How does a small protein hold on to a surface where oily side chains, charged groups and backbone lie side by side? Burying nonpolar atoms is favorable, but each polar group stripped of its water needs a new partner. That is the problem on this PaaI family thioesterase from Jeotgalibacillus, where the site spans a helix end, strands and loops. All structures and binding effects here are model predictions, and experiments might show something different.

Target sequence: MNTLNELHIDQLNEDEKRIIEQVLKGFEAKRQGISTSYVSAMYAMEHQFNGEVLTITMPVSPIVHNSLGIMHGGITATAIDTAMGTLANKITPPTKAAVTSQLNLHYTAPIQEGTIQAFAKVIHHGSKSMVIEGWVETAEGKRAAHASGSFFIIDRK

The binder is a nanobody, which starts as: QVQLVESGGGLVQAGGSLRLSCAASGRTDGIIWMGWFRQAPGKEREFVAVVIPLTGFIDYAHSVKGRFTISRDNAKNTVYLQMNSLKPEDTAVYYCAVSDMRRSDGEKIYWGQGTQVTVSS

Co-folded model of the target and the binder:
Amino acid sequence: MNTLNELHIDQLNEDEKRIIEQVLKGFEAKRQGISTSYVSAMYAMEHQFNGEVLTITMPVSPIVHNSLGIMHGGITATAIDTAMGTLANKITPPTKAAVTSQLNLHYTAPIQEGTIQAFAKVIHHGSKSMVIEGWVETAEGKRAAHASGSFFIIDRK
Amino acid sequence: QVQLVESGGGLVQAGGSLRLSCAASGRTDGIIWMGWFRQAPGKEREFVAVVIPLTGFIDYAHSVKGRFTISRDNAKNTVYLQMNSLKPEDTAVYYCAVSDMRRSDGEKIYWGQGTQVTVSS
């Protein structure tokens, strides 16, 4: 028997059910080309760009909680990095690519549940590098993290 | 849906100039970059120039730096390529291209029909 056949759905608690449902929905979205990566699909990340600010929206569900029941700081960093990287690559010419050089992050409040938004905005766009500002807000609009990131601009060819 | 129409191509002697225009219509509010590419007979399509409206960033292929200038008008729906000091190797079909950012799953690129530029020696 493989691991998938050993999963007993009738024995899952409510949090485990939510996790499995989110993961399965994410795999299907990636397989159908709706999501661009498994990381974004598994965390149910959706992005929108208004022409200036890129926004990642994601739920704070049990899959992202640490042992204290608050959002794992590494997942907060993943959301901000995804927002910054998505913005950087959207505004990079088709002959170039943007790769992360550095990310500096300050956590300013815990995130327990609900939905968060991670934002990214360009601060500097040079010929060889970009600097992007990012931050995270709770659904209530509270700032939960603030970051700056730098990106190298490299040739694709 | 974005529609692109190039114009301004033609026949010119080496050392001459041409100005290409590309008018974008349809759903243009999601455009991330606008650019020019070219394809000579028997060769692959190659990058010429690009502008990123949000940041003002402009880049050129090495072969055209100093001779070509990309620009936009204030309406932001038209991009131009001023081509000076033209050489026979600039002979190609020139294509306008734009990106569309509205899709969360990635970039879509729209291409024009192309305009022929022929530089005689």

Numbering runs sequentially along each chain and follows no antibody scheme. CDR1, CDR2 and CDR3 are the nanobody's binding loops. Each candidate is made from, and compared with, the best design so far, called the incumbent.

## Candidate 1

Problem: What does G30L, in the binder's CDR1, do to predicted binding?

Solution: Predicted binding is essentially unchanged. Gly30 has no consistent contact with the target, whereas Leu30 lies against the target's Asn50. A leucine probably gains little from a polar neighbor, so an added contact need not be an added benefit. The starting design remains the incumbent.

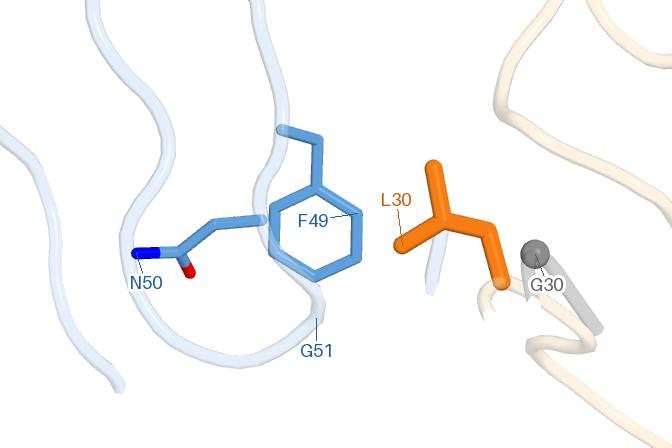
G30L is shown near the target's Phe49, Asn50 and Gly51, with the old side chain gray, the new one orange and target residues blue. Here and below, any dashes link polar atoms that lie close in one sampled model; the text goes by what most predictions agree on, which may be fewer bonds.

## Candidate 2

Problem: D59N turns an acid in CDR2 into its amide. How does the design fare?

Solution: It is predicted to bind worse and is set aside. The binder's Asp59 forms a salt bridge with the target's Lys96. Asparagine has nearly the same shape but no charge, which suggests that the charge matters here. The candidate has no reliable modelled pose, so its new contacts are unknown.

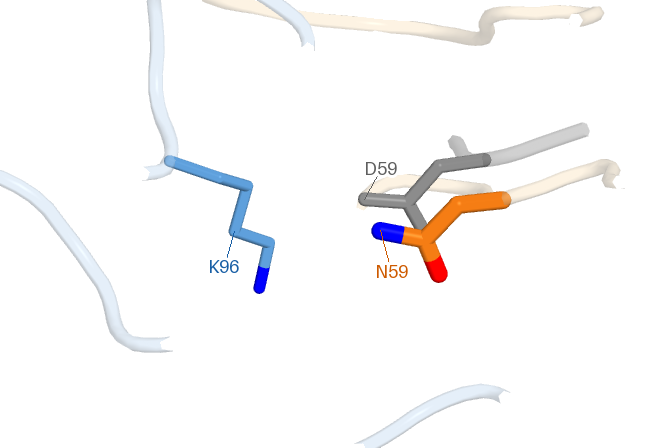
D59N is shown beside the target's Lys96.

## Candidate 3

Problem: What happens with D59S, which puts a small hydroxyl side chain at the same position?

Solution: Predicted binding is weaker, and the incumbent stays. Serine is both neutral and shorter, so it cannot reproduce the salt bridge to the target's Lys96, and again no dependable pose emerges. Together, these two replacements suggest that polarity alone does not substitute for the carboxylate.

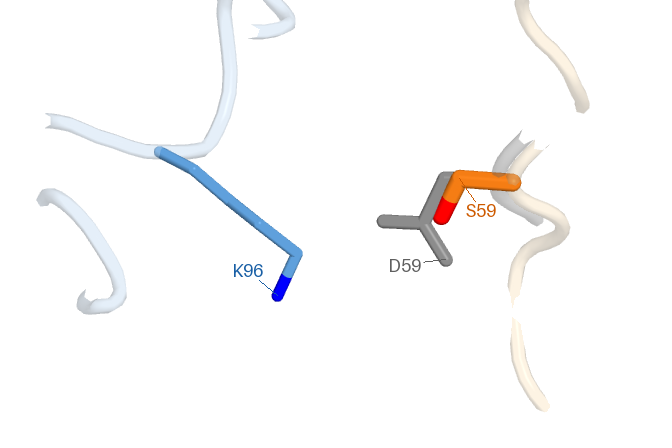
D59S is shown with the target's Lys96.

## Candidate 4

Problem: S99K brings a long, positive side chain into CDR3. What is the effect?

Solution: The replacement is predicted to improve binding, and this candidate becomes the incumbent. Ser99 makes no lasting contact, while Lys99 just grazes Asn89 and Lys90 at the end of a target helix. Backbone carbonyls at a helix end can welcome a positive group, though such light contact hardly explains the gain.

The interface also shifts. The binder's Phe47 and Val50 gain contact with the target's Pro94, while its Ile32 leaves the target's Phe49 and its Ile52 leaves Pro93. Even the salt bridge from binder Asp59 to target Lys96 disappears, so that pairing is not essential in every pose.

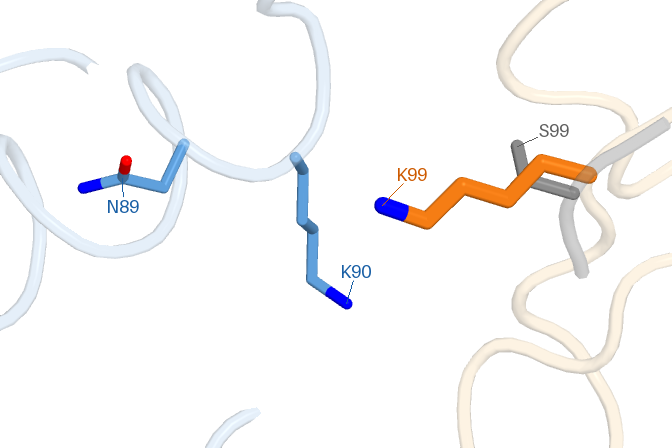
S99K is shown next to the target's Asn89 and Lys90.

## Candidate 5

Problem: How does the design respond to I52R in CDR2?

Solution: It is a far poorer predicted binder and is dropped. The binder's Ile52 rests on the target's Ile91, one nonpolar side chain against another. With arginine, no trustworthy pose is found. The likely difficulty is fitting a long, charged group where a compact, oily one sits.

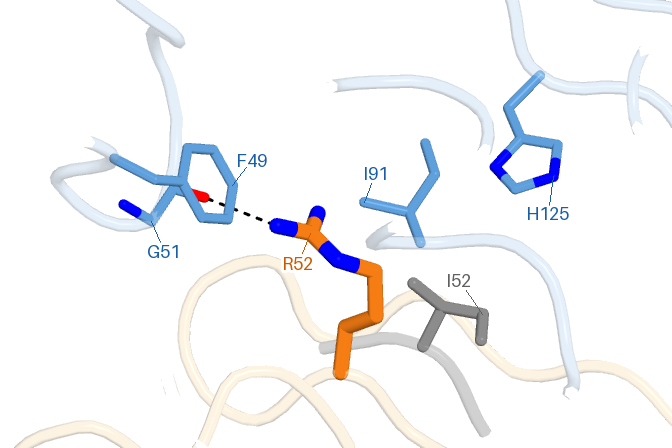
I52R is shown among the target's Phe49, Gly51, Ile91 and His125.

## Candidate 6

Problem: What follows when W33F in CDR1 is combined with V50A, I52T and L54F in CDR2?

Solution: Predicted binding is much weaker, so none is kept. In the incumbent, Trp33 meets the target's Pro94, Val50 meets Pro93 and Pro94, Ile52 meets Ile91, and Leu54 meets Glu52. The candidate cannot be placed on the target with confidence. Shrinking the first three side chains plausibly strips away nonpolar packing, but no single replacement can be blamed.

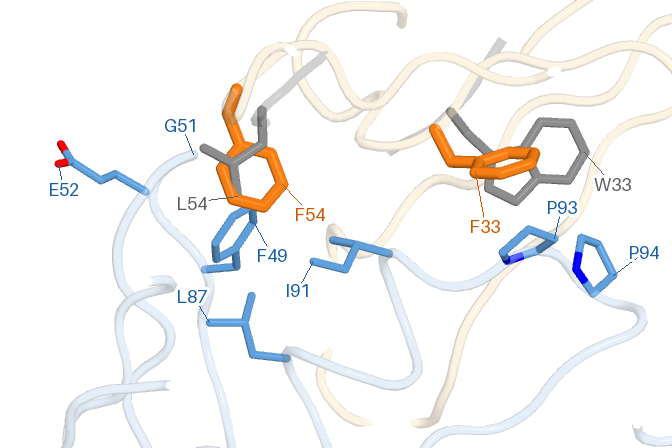
L54F and W33F are shown with target residues including Phe49, Glu52, Ile91 and Pro94.

## Candidate 7

Problem: W33M, V50W, F57K and M101Y span all three binding loops. How does the set perform?

Solution: The set is predicted to impair binding and is discarded. Met33 trades tryptophan's contact with the target's Pro94 for Ile91, Thr92 and Pro93. Trp50 keeps Pro93 but loses Pro94, which the binder's Phe47 also leaves. Lys57 gives up Pro93, stays on the target's His125 to Ser127 stretch and hydrogen bonds to Ser127. Tyr101 keeps methionine's contacts with the target's Phe49 and Asn50, adding Gly51 and a hydrogen bond to the Asn50 backbone.

The binder's Asp59 also regains its salt bridge, and its Lys99 bonds to the target's Lys90 backbone. These polar gains may fail to repay the uncovering of Pro94, although the replacements cannot be judged separately.

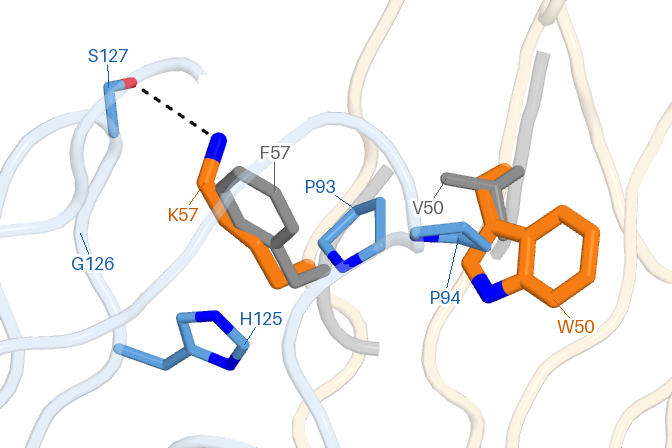
F57K and V50W are shown with the target's Pro93, Pro94, His125, Gly126 and Ser127.

## Candidate 8

Problem: V50L adds one carbon to a CDR2 side chain. What does that do?

Solution: The candidate is predicted to bind worse, leaving the incumbent in place. Like valine, Leu50 touches the target's Pro93 and Pro94. Nearby, the binder's Ile52 gains Pro93, but its Phe47 loses Pro94. The longer side chain may crowd its neighbors off their best fit, a reading that also suits the tryptophan tried here.

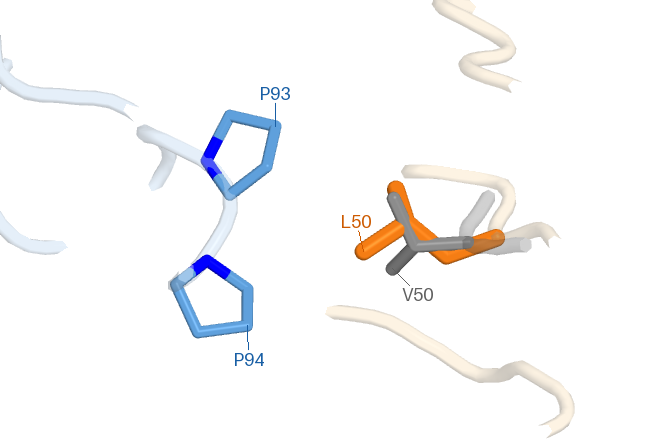
V50L is shown against the target's Pro93 and Pro94.

## Candidate 9

Problem: What comes of pairing M101N with R103P in CDR3?

Solution: Predicted binding is stronger, and both pass into the new incumbent. Met101 lies against the target's Phe49 and Asn50. Asn101 keeps Phe49 and exchanges Asn50 for Lys90, with which it forms a hydrogen bond. Neither arginine nor proline at binder position 103 touches the target steadily, though proline could stiffen the loop. The new bond is an attractive explanation, but the pair shares the credit.

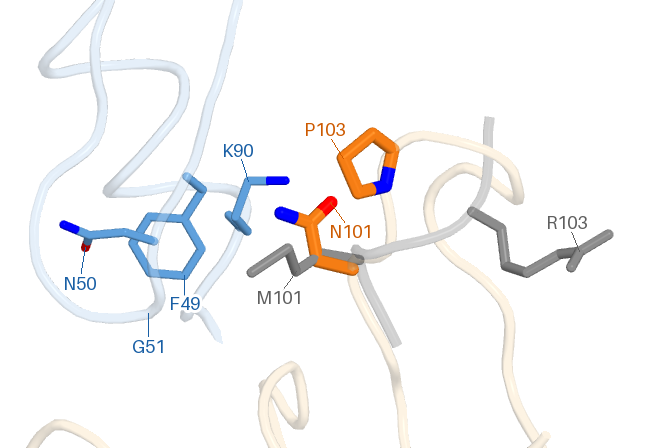
M101N and R103P are shown with the target's Phe49, Asn50, Gly51 and Lys90.

## Candidate 10

Problem: L54S makes a CDR2 residue small and polar. What is the result?

Solution: This is predicted to diminish binding and is not retained. The binder's Leu54 leans on the target's Glu52, whereas Ser54 only brushes Gly51 and Ile91. Even a glutamate offers a carbon stem to pack against, and serine is probably too short to cover it.

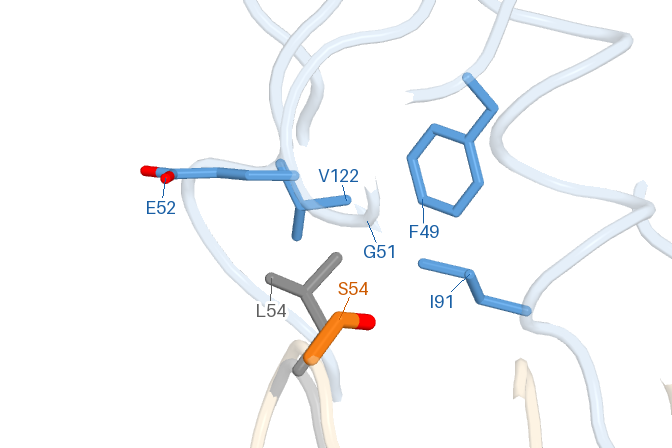
L54S is shown near the target's Phe49, Gly51, Glu52, Ile91 and Val122.

## Candidate 11

Problem: How do T55A in CDR2 and K99R in CDR3 act together?

Solution: The candidate is predicted to bind far worse, and the incumbent stands. The binder's Thr55 contacts the target's Val122 and His125 and hydrogen bonds to that histidine, a bond alanine's side chain cannot make. Arginine keeps the charge of Lys99, which skims the target's Lys90, but has a broader tip. With no credible pose, either replacement or both could be responsible.

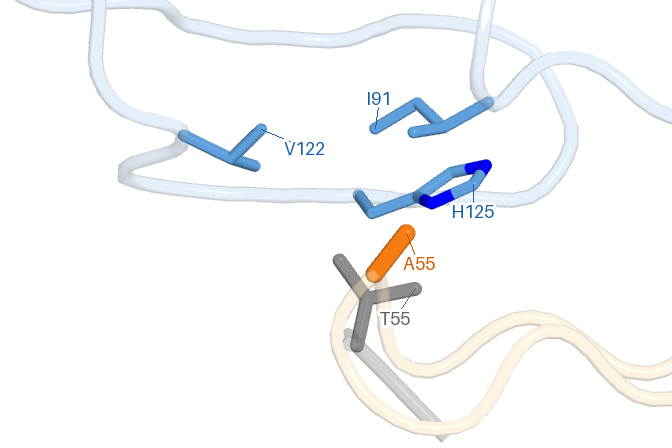
T55A is laid onto the incumbent's pose, beside the target's Ile91, Val122 and His125.

## Candidate 12

Problem: What is the effect of L54M and D59Y in CDR2, with K99L and E107G in CDR3?

Solution: They yield a poorer predicted binder and are left behind. Met54 keeps the target's Glu52 and adds Ile91 and Val122. Tyr59 stays against Pro93 and Lys96 and adds a hydrogen bond to His125, but forfeits the salt bridge that Asp59 makes with Lys96 in this incumbent. Leu99, like lysine, only skims the target's Lys90, and Gly107 abandons Glu107's salt bridge to that residue.

The binder's Phe47 and Val50 also slip off Pro94, and its Phe57 off Pro93. The lost charge pairs and proline packing together may outweigh the additions.

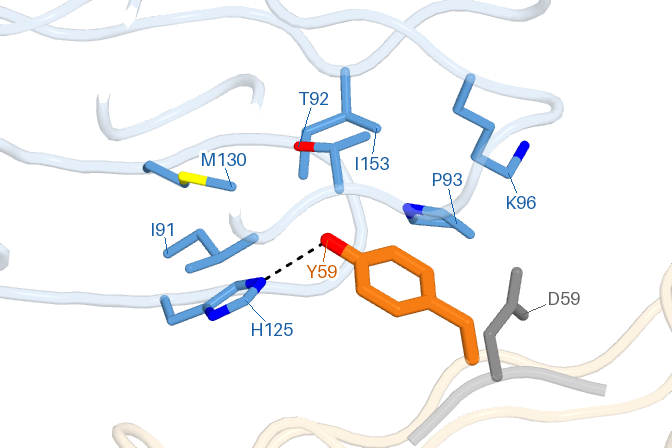
D59Y is shown with target residues including Pro93, Lys96 and His125.

## Candidate 13

Problem: I32L in CDR1 and F57N in CDR2 accompany D105N and K108E in CDR3. How does this candidate compare?

Solution: The combination is predicted to boost binding and becomes the incumbent. Leu32 retains the target's Lys90 and swaps Ile91 for Phe49. Asn57 gives up phenylalanine's broad contact with Pro93 and the His125 to Ser127 stretch, keeping His125 and hydrogen bonding to the Gly126 backbone. Asp105 has no stable partner, but Asn105 settles against the target's His47 and bonds to its backbone. Binder position 108 has no steady contact before or after.

Meanwhile, the binder's Ile52 gains Pro93 and its Leu54 gains Ile91. Amides suit exposed backbone because they both donate and accept hydrogen bonds, but no replacement's contribution is isolated.

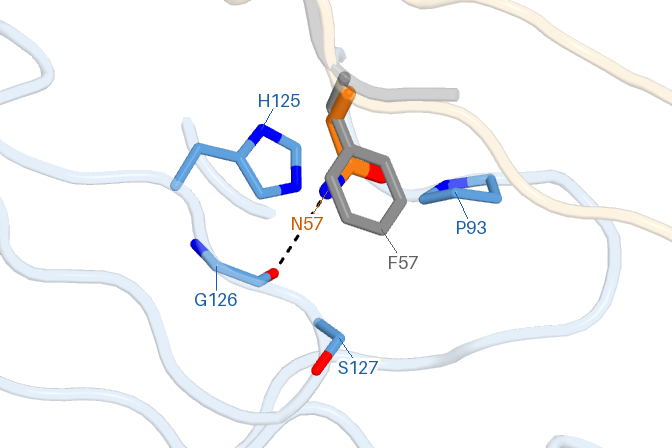
F57N is shown with the target's Pro93, His125, Gly126 and Ser127.

## Candidate 14

Problem: W33H, T55Q, N57H and K99S alter all three loops. What happens?

Solution: Predicted binding is far weaker, and nothing is carried forward. The replacements affect Trp33 on the target's Pro94, Thr55 with its bond to His125, Asn57 with its bond to Gly126, and Lys99 beside Asn89 and Lys90. No convincing pose remains to show new contacts. Returning to Ser99 undoes an earlier predicted gain and may contribute, but the other replacements could matter as much.

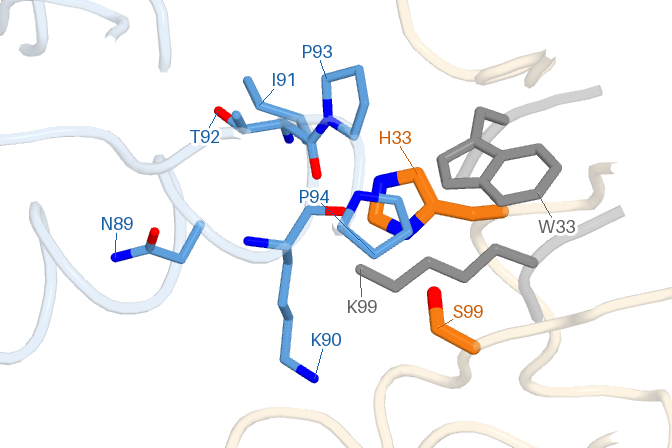
W33H and K99S are shown along the target's Asn89 to Pro94 stretch.

## Candidate 15

Problem: R102L exchanges a charged CDR3 residue for a nonpolar one. What does this do?

Solution: It gives a better predicted binder, which takes over as incumbent. Neither Arg102 nor Leu102 contacts the target consistently, so direct contact does not explain the gain. The binder's Asn105, however, acquires backbone hydrogen bonds to the target's His47 and Lys90. The replacement may help the loop settle, or ease repulsion from the target's lysines.

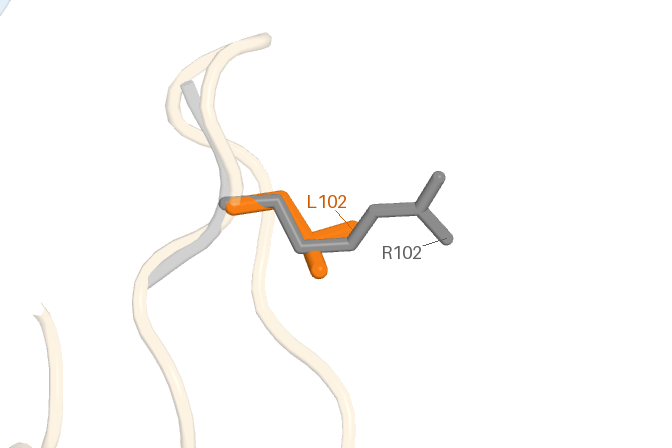
R102L is shown alone, with no target residue close enough to draw.

## The resulting design

Candidate 15 is the overall best, and it is predicted to bind far better than the start, with a confidently modelled interface. It carries I32L, F57N, S99K, M101N, R102L, R103P, D105N and K108E.

Its sequence is: QVQLVESGGGLVQAGGSLRLSCAASGRTDGILWMGWFRQAPGKEREFVAVVIPLTGNIDYAHSVKGRFTISRDNAKNTVYLQMNSLKPEDTAVYYCAVKDNLPSNGEEIYWGQGTQVTVSS

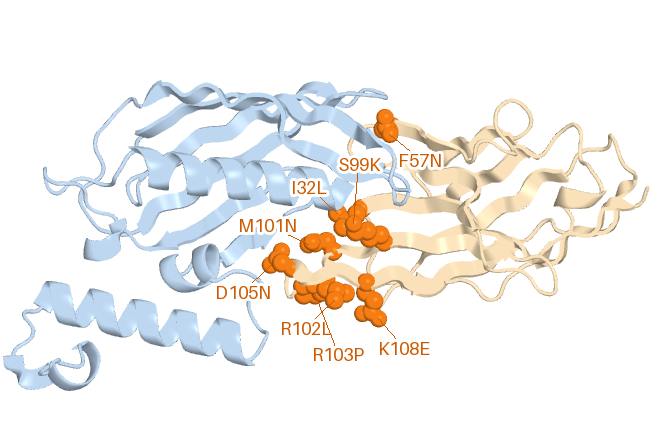
The final complex shows the target in pale blue and the binder in pale orange, with side chains that differ from the start as orange spheres.

## What this target wants

The predictions favor a closely fitted nonpolar center over the target's Ile91, Pro93 and Pro94. The binder supplies it with aromatic Trp33, Phe37 and Phe47 and aliphatic Val50, Ile52 and Leu54, while its Leu32 covers the target's Phe49.

Around that center, they favor well-placed polar groups. The binder's Thr55 bonds to the target's His125, and its Asn57 to the Gly126 backbone. Aspartate is the preferred residue among those tried at binder position 59, though it ends up bonding to the target's Thr95 instead of Lys96. In CDR3, Lys99 bonds to the backbone of the target's Asn89 and Lys90, Asn101 and Glu107 engage Lys90, and Asn105 bonds to the backbone of His47 and Phe49. Leucine is favored over arginine at 102, despite lying off the interface.

On the binder, the predictions argue against extra bulk at 50, arginine at 52, serine at 54 and neutral substitutes at 59. Changes at 33 and 55 also look risky, although they appear only in combinations. New contacts are no reliable gain when they come at the cost of packing on the target's Pro94.